The target was a HicA family toxin, the toxic half of a type II toxin-antitoxin system. Its site combined a glycine-rich loop, several strand residues and one face of a helix, and the binder was a nanobody. All the structures and binding outcomes here were computed, and none came from an assay.

Target sequence: MGQRLPPVKWKELVKKLQQFGFSGPFIGGRHPYMVKGNLVLTIPNPHKGDIGIVLLLKILKQARINKDEWLNQ

Starting nanobody: QVQLVESGGGSVQAGGSLRLSCAASGKTFSLYLMGWFRQAPGKEREGVAALIPSSGNRYYADSVKGRFTVSLDNAKNTVYLQMNSLKPEDTALYYCAAAEKSRDRDALTMQINYWGQGTQVTVSA

Co-folded model of the target and the binder:
Amino acid sequence: MGQRLPPVKWKELVKKLQQFGFSGPFIGGRHPYMVKGNLVLTIPNPHKGDIGIVLLLKILKQARINKDEWLNQ
Amino acid sequence: QVQLVESGGGSVQAGGSLRLSCAASGKTFSLYLMGWFRQAPGKEREGVAALIPSSGNRYYADSVKGRFTVSLDNAKNTVYLQMNSLKPEDTALYYCAAAEKSRDRDALTMQINYWGQGTQVTVSA
Repeated sequence: MGQRLPPVKWKELVKKLQQFGFSGPFIGGRHPYMVKGNLVLTIPNPHKGDIGIVLLLKILKQARINKDEWLNQ
Repeated sequence: QVQLVESGGGSVQAGGSLRLSCAASGKTFSLYLMGWFRQAPGKEREGVAALIPSSGNRYYADSVKGRFTVSLDNAKNTVYLQMNSLKPEDTALYYCAAAEKSRDRDALTMQINYWGQGTQVTVSA
């Protein structure tokens, strides 16, 4: 059984995505985004509270980031 | 099919200004996002600024916010990057990029479909 994926604050998510090679964040409109290669990834900012586990799993899946690699950083 | 051609690069001293242009041609109606990336020697390509033509929303990297402005001339299908208060750290090859509209309304991602050839910006101390 693998480790559970905890919620994260938006700034922590961004910092970790930078470690996975994403540049940004790019802020200006309603939803910030980050970029890796040709992939543009939207990173909604809740402004209060954490990014919940459902959204975080969607972000990691669409960023093509393995859950185990994410947890080991 | 869309083609992107950059111009306006050059050499300036720190504190100076440059304006980059990116002319888009072809089926530009399909474009959703247009923007600028840069790559310095030995570093990964990074996003700089972008805009969404339909809404006018503009986006910036933290390192350039307040100094760079992205804008669009719809009549000419040309995106500009006005770069003010330039620093040696801004030295890079600057690329224009564009992404087409996504039909998947629930997607958090889109793909950059088109890249220009790049234009060099060099900022000396």

Numbering runs sequentially along each chain, without an antibody scheme. At the start, the nanobody's CDR2 and neighbouring framework lay against target F26 to G29 and Y33. CDR3 ran along the target from N38 to T42, pairing backbone with backbone, and reached K58, I59 and Q62 in the helix. Every replacement was made in the nanobody, on the best design so far, called the incumbent.

## Mutant 1: position 109

Replacing T with W at position 109 was predicted to diminish binding. This CDR3 threonine had rested against target L39, L41 and Q62, and the mutant could not be placed reliably on the target. The large indole ring probably had too little room between strand and helix.

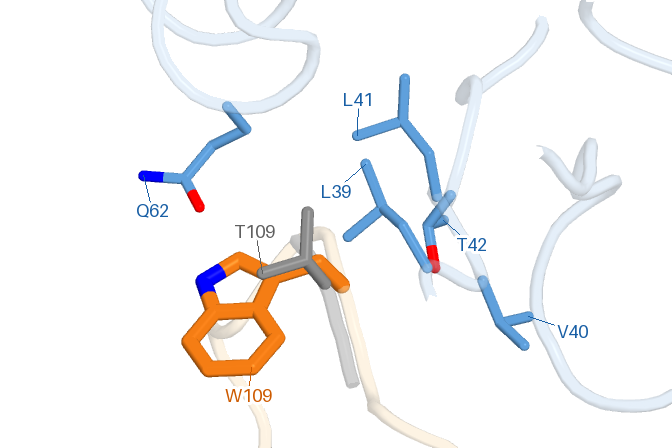
T to W at position 109 near target L39, L41 and Q62, with the old side chain gray, the new one orange and target residues blue. Only one of the repeated predictions is pictured each time, with dashes for its possible hydrogen bonds; the text goes by what most predictions agree on, which may be fewer bonds.

## Mutant 2: positions 58 and 109

R to Y at position 58, with T to I at position 109, came out behind in the prediction. R58 in CDR2 had only grazed the target loop, while T109 sat snugly against the target. Again no dependable pose emerged. Isoleucine may have crowded the space at 109, though the tyrosine could also have been responsible.

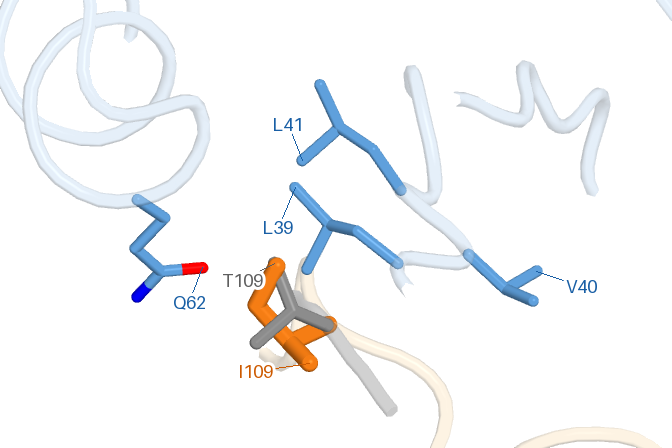
T to I at position 109, beside target L39, L41 and Q62.

## Mutant 3: positions 57 and 99

N to D at position 57 and A to V at position 99 were together predicted to boost binding greatly. In CDR2, the aspartate kept asparagine's contact with target G29 and added a hydrogen bond to the backbone of target R30. A negative charge plausibly suited that arginine's neighbourhood. V99 in CDR3 newly brushed target V40, so the credit could not be divided. This mutant became the incumbent.

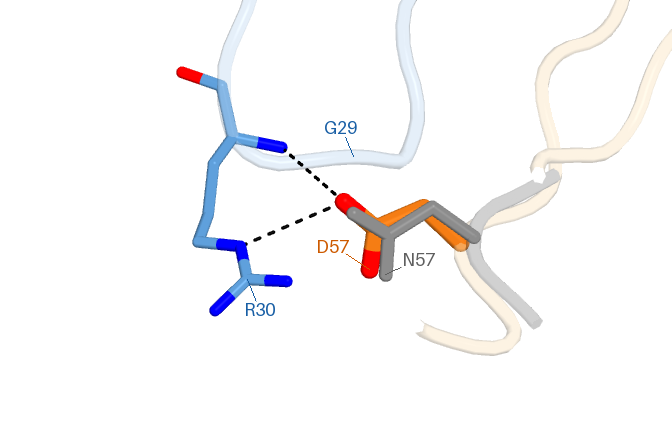
N to D at position 57, next to target G29 and R30.

## Mutant 4: positions 57 and 106

The prediction put D to Q at both positions 57 and 106 behind the incumbent. Q57 still touched target G29 and bonded to the R30 backbone, and the backbone at 106 in CDR3 still bonded to target K58. The contacts thus offered no explanation, but losing negative charge near these basic residues may have mattered.

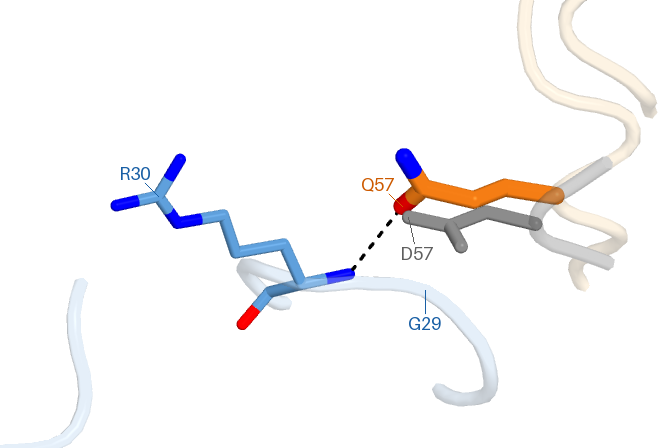
D to Q at position 57, with target G29 and R30.

## Mutant 5: positions 106 and 112

D to E at position 106 with I to F at position 112 was predicted to be harmless, though no help. Glutamate preserved the charge and the backbone bond to target K58. F112 in CDR3 kept the backbone pairing with target N38 and the contact with V40, but no longer nestled against N38. In the framework, R45 gained a hydrogen bond to target N38 as W115 lost one, perhaps an even trade. The incumbent stayed.

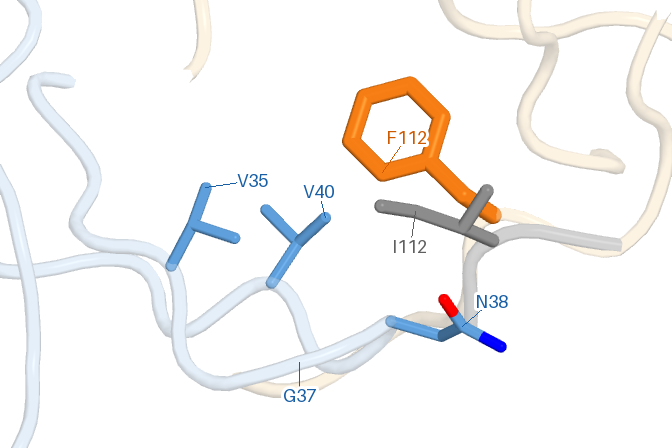
I to F at position 112, among target V35, G37, N38 and V40.

## Mutant 6: position 52

With I to N at position 52, the nanobody came out far ahead in the prediction. Neither side chain made lasting contact with the target, so direct contacts did not explain the gain. A smaller, polar residue may have helped CDR2 settle into a suitable shape. N52 was carried forward.

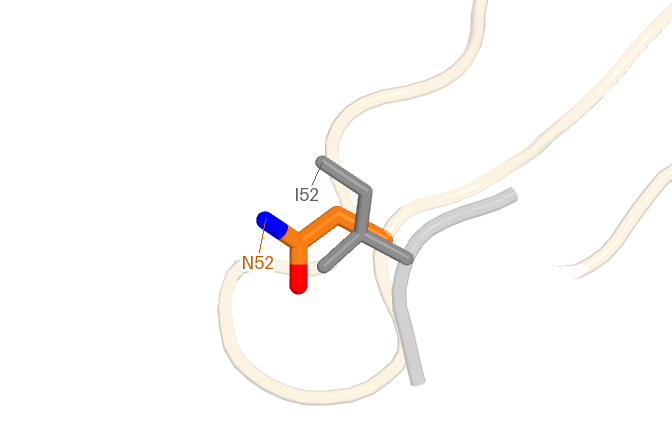
I to N at position 52, with no target residue close enough to draw.

## Mutant 7: positions 109 and 110

T to A at position 109 plus M to R at position 110 was predicted to be helpful. Alanine gave up threonine's contacts with target L39 and L41 but still touched Q62 and bonded to it through the backbone. R110 retained the backbone pairing with target V40 and added a hydrogen bond to T42, while the nanobody's L108 lost one of its bonds to that threonine. Either a roomier fit or the new polar contact might have contributed, and both replacements joined the incumbent.

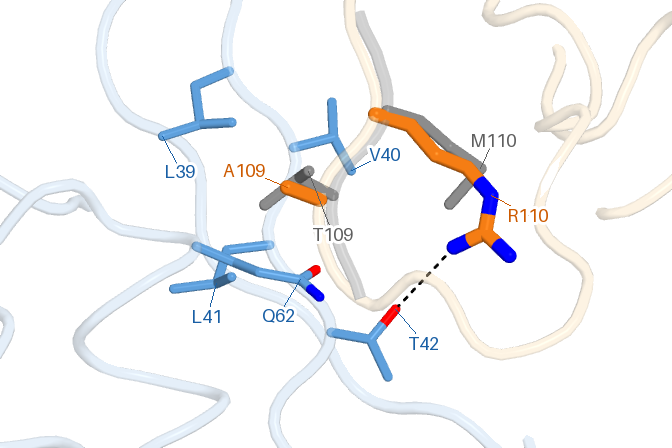
T to A at position 109 and M to R at position 110, along target L39 to T42 and Q62.

## Mutant 8: positions 58 and 59

Combining R to N at position 58 with Y to L at position 59 was predicted to diminish binding sharply. By now, R58 paired its backbone with target G29, and Y59 spread across target F26, I27, G29, H31, P32 and Y33, hydrogen bonding to the H31 backbone. N58 merely skimmed the loop, and L59 held only F26, I27 and Y33. Leucine, lacking tyrosine's reach and hydroxyl, probably accounted for part of the loss.

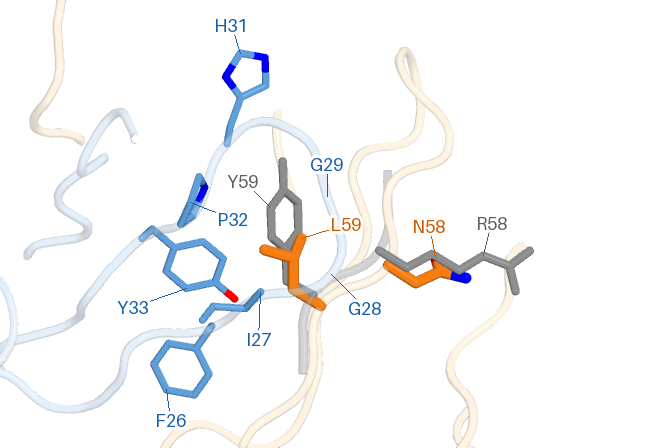
R to N at position 58 and Y to L at position 59, against target F26 to G29 and H31 to Y33.

## Mutant 9: position 32

Y to M at position 32 came out behind in the prediction. This CDR1 tyrosine had lightly touched target H31 and T42, and methionine made no persistent contact. So little contact was lost that the tyrosine may also have been supporting the nanobody's own loops.

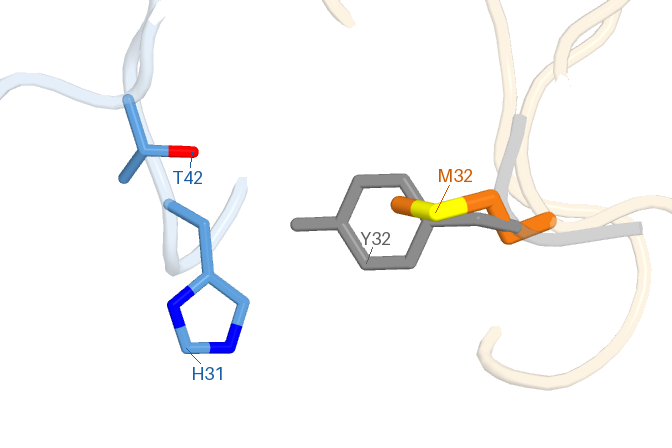
Y to M at position 32, near target H31 and T42.

## Mutant 10: positions 105 and 110

Predicted binding held steady with R to P at position 105 and R to Y at position 110. Position 105 in CDR3 stayed clear of the target. Y110 kept the backbone pairing with target V40 but lacked arginine's bond to T42, while L108 regained its own. Arginine therefore seemed dispensable at 110, although the incumbent kept it.

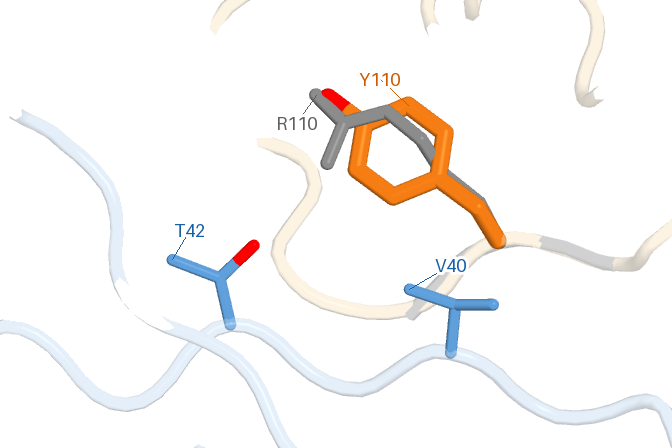
R to Y at position 110, beside target V40 and T42.

## Mutant 11: position 111

Q to E at position 111 left the prediction essentially unchanged. The CDR3 glutamine had glanced off target N38 and L39, and glutamate grazed only N38. The new charge apparently found nothing to engage, and it was not kept.

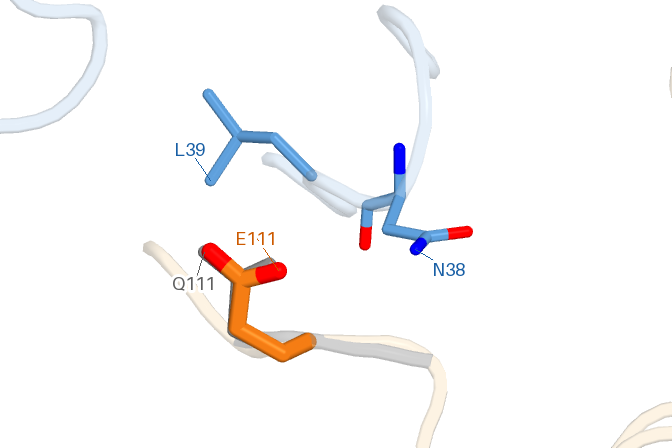
Q to E at position 111, near target N38 and L39.

## Mutant 12: positions 57 and 59

D to N at position 57 alongside Y to Q at position 59 fell far behind in the prediction. The incumbent's D57 formed a salt bridge with target R30 and bonded to its backbone, whereas neutral N57 hardly reached it. Q59 lost tyrosine's contacts with target F26, H31 and P32, and the pairing of R58 with target G29 vanished. L108 recovered a bond to target T42, but CDR2's loosened grip probably outweighed it.

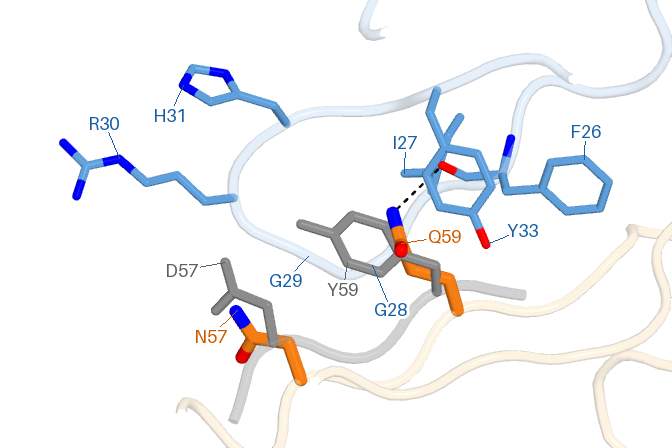
D to N at position 57 and Y to Q at position 59, facing target F26 to H31 and Y33.

## Mutant 13: positions 108 and 110

L to F at position 108 and R to G at position 110 were jointly predicted to be very harmful. L108 had fitted among target T42, P44, K58 and I59. Phenylalanine kept most of those neighbours and reached L55, but D106 lost its bond to target K58. G110 retained the backbone pairing with target V40 while losing the bond to T42. The ring may have displaced CDR3, or glycine may have made it too flexible.

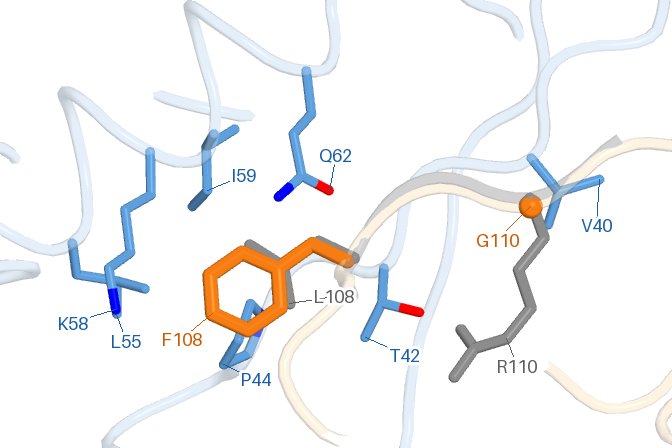
L to F at position 108 and R to G at position 110, with target V40, T42, P44, L55, K58, I59 and Q62.

## Mutant 14: positions 50 and 106

A to P at position 50 with D to M at position 106 was predicted to diminish binding. A50 in CDR2 had just brushed target Y33, whereas proline pressed against F26 and Y33, and neighbouring L51 gained contacts too. However, the D57 salt bridge and R58 backbone pairing disappeared, as did the contact of nanobody L33 with target Y33. Rigid proline may have shifted CDR2. M106 kept the backbone bond to target K58 but removed a nearby negative charge, another possible cost.

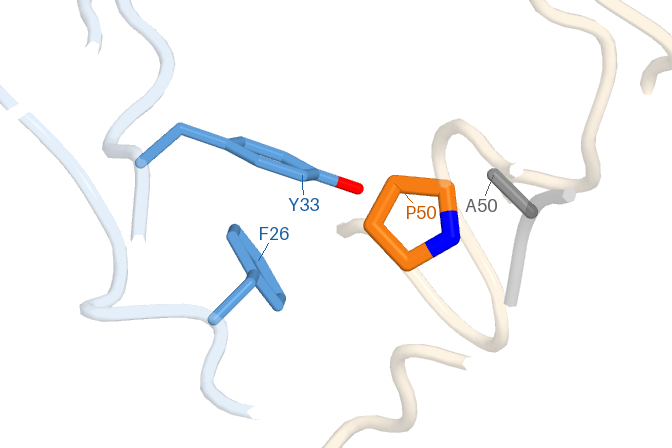
A to P at position 50 near target F26 and Y33, with the old binder laid onto the new pose.

## Mutant 15: position 58

On its own, R to T at position 58 was predicted to be harmless. Threonine preserved the backbone pairing with target G29, suggesting that the contact did not need arginine's side chain. With no gain, the incumbent stood.

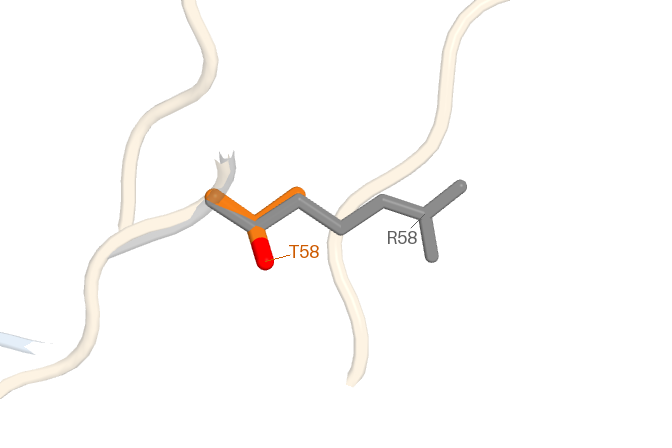
R to T at position 58, with no target residue near enough to show.

## Mutant 16: positions 109 and 112

A to H at position 109 and I to D at position 112 came out far behind in the prediction. A109 had sat against target Q62, and I112 against N38 and V40, but the mutant had no trustworthy pose. Histidine may have been too bulky, as suspected for earlier large residues at 109, and aspartate put a charge beside a hydrophobic valine.

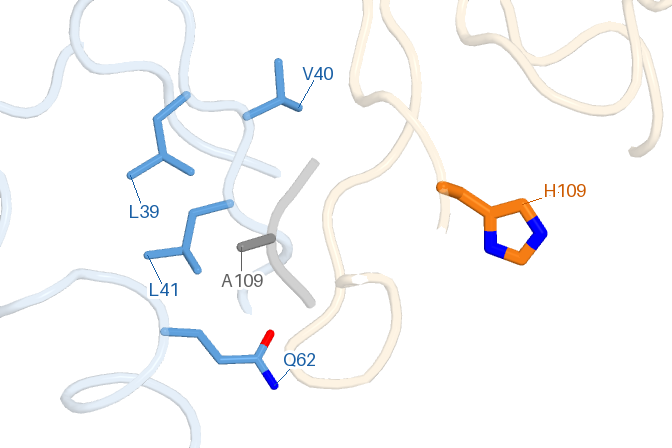
A to H at position 109 near target L39, L41 and Q62, with the mutant laid onto the earlier design's pose.

## Mutant 17: position 59

Y to T at position 59 was predicted to be harmful. Threonine still touched target F26, I27 and Y33, and gained a hydrogen bond to Y33, but it lost G29, H31 and P32. The salt bridge from D57 to target R30 also went, although L108 regained a bond to target T42. This lone replacement suggested that tyrosine both covered the loop and helped position its neighbours.

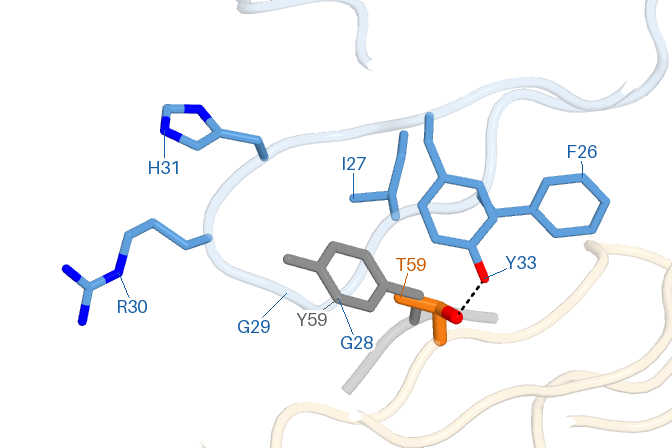
Y to T at position 59, against target F26 to H31 and Y33.

## Mutant 18: positions 32 and 108

Y to W at position 32 paired with L to V at position 108 trailed the incumbent in the prediction. Tryptophan exchanged faint contacts with target H31 and T42 for a firmer one with V40. Valine kept the backbone bonds and leaned on the target helix, but no longer filled the space beside T42 and P44. That shorter reach may have hurt, as may the loss of Y32.

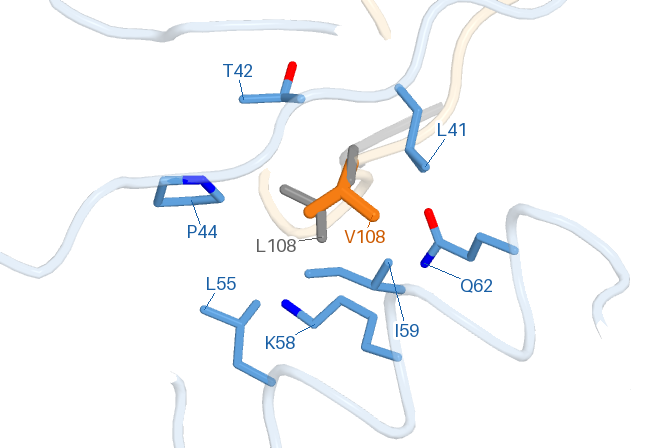
L to V at position 108, among target T42, P44, K58, I59 and Q62.

## The final design and the target's preferences

The best design was mutant 7, which came out far ahead of the start in the prediction and had a confidently modelled interface. It carried I to N at position 52, N to D at 57, A to V at 99, T to A at 109 and M to R at 110.

Final nanobody: QVQLVESGGGSVQAGGSLRLSCAASGKTFSLYLMGWFRQAPGKEREGVAALNPSSGDRYYADSVKGRFTVSLDNAKNTVYLQMNSLKPEDTALYYCAAVEKSRDRDALARQINYWGQGTQVTVSA

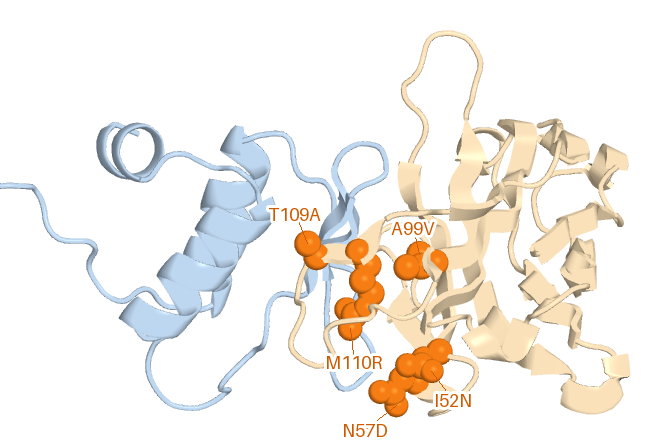
The final complex, with the target pale blue, the binder pale orange and side chains that differ from the start as orange spheres.

The predictions favored a binder that held two neighbouring surfaces. At the target's glycine-rich loop, they favored an acidic residue at 57 facing R30 and a broad tyrosine at 59, with backbone bonds from positions 58 and 60. Away from steady contact, they preferred asparagine to isoleucine at 52 and tyrosine to methionine at 32.

Along the target's strand and helix, the predictions favored backbone pairing through positions 108, 110 and 112. The preferred side chains were leucine at 108, a small one at 109, a hydrophobic one at 112 and probably an acidic one at 106. Positions 105, 110 and 111 tolerated some variety.

The clearest things to avoid were bulk at 109 and smaller residues at 59. Neutral residues at 57 or 106, proline at 50, a resized 108, glycine at 110 and aspartate at 112 also featured in mutants predicted to diminish binding, though each came with a second replacement that may have shared the blame.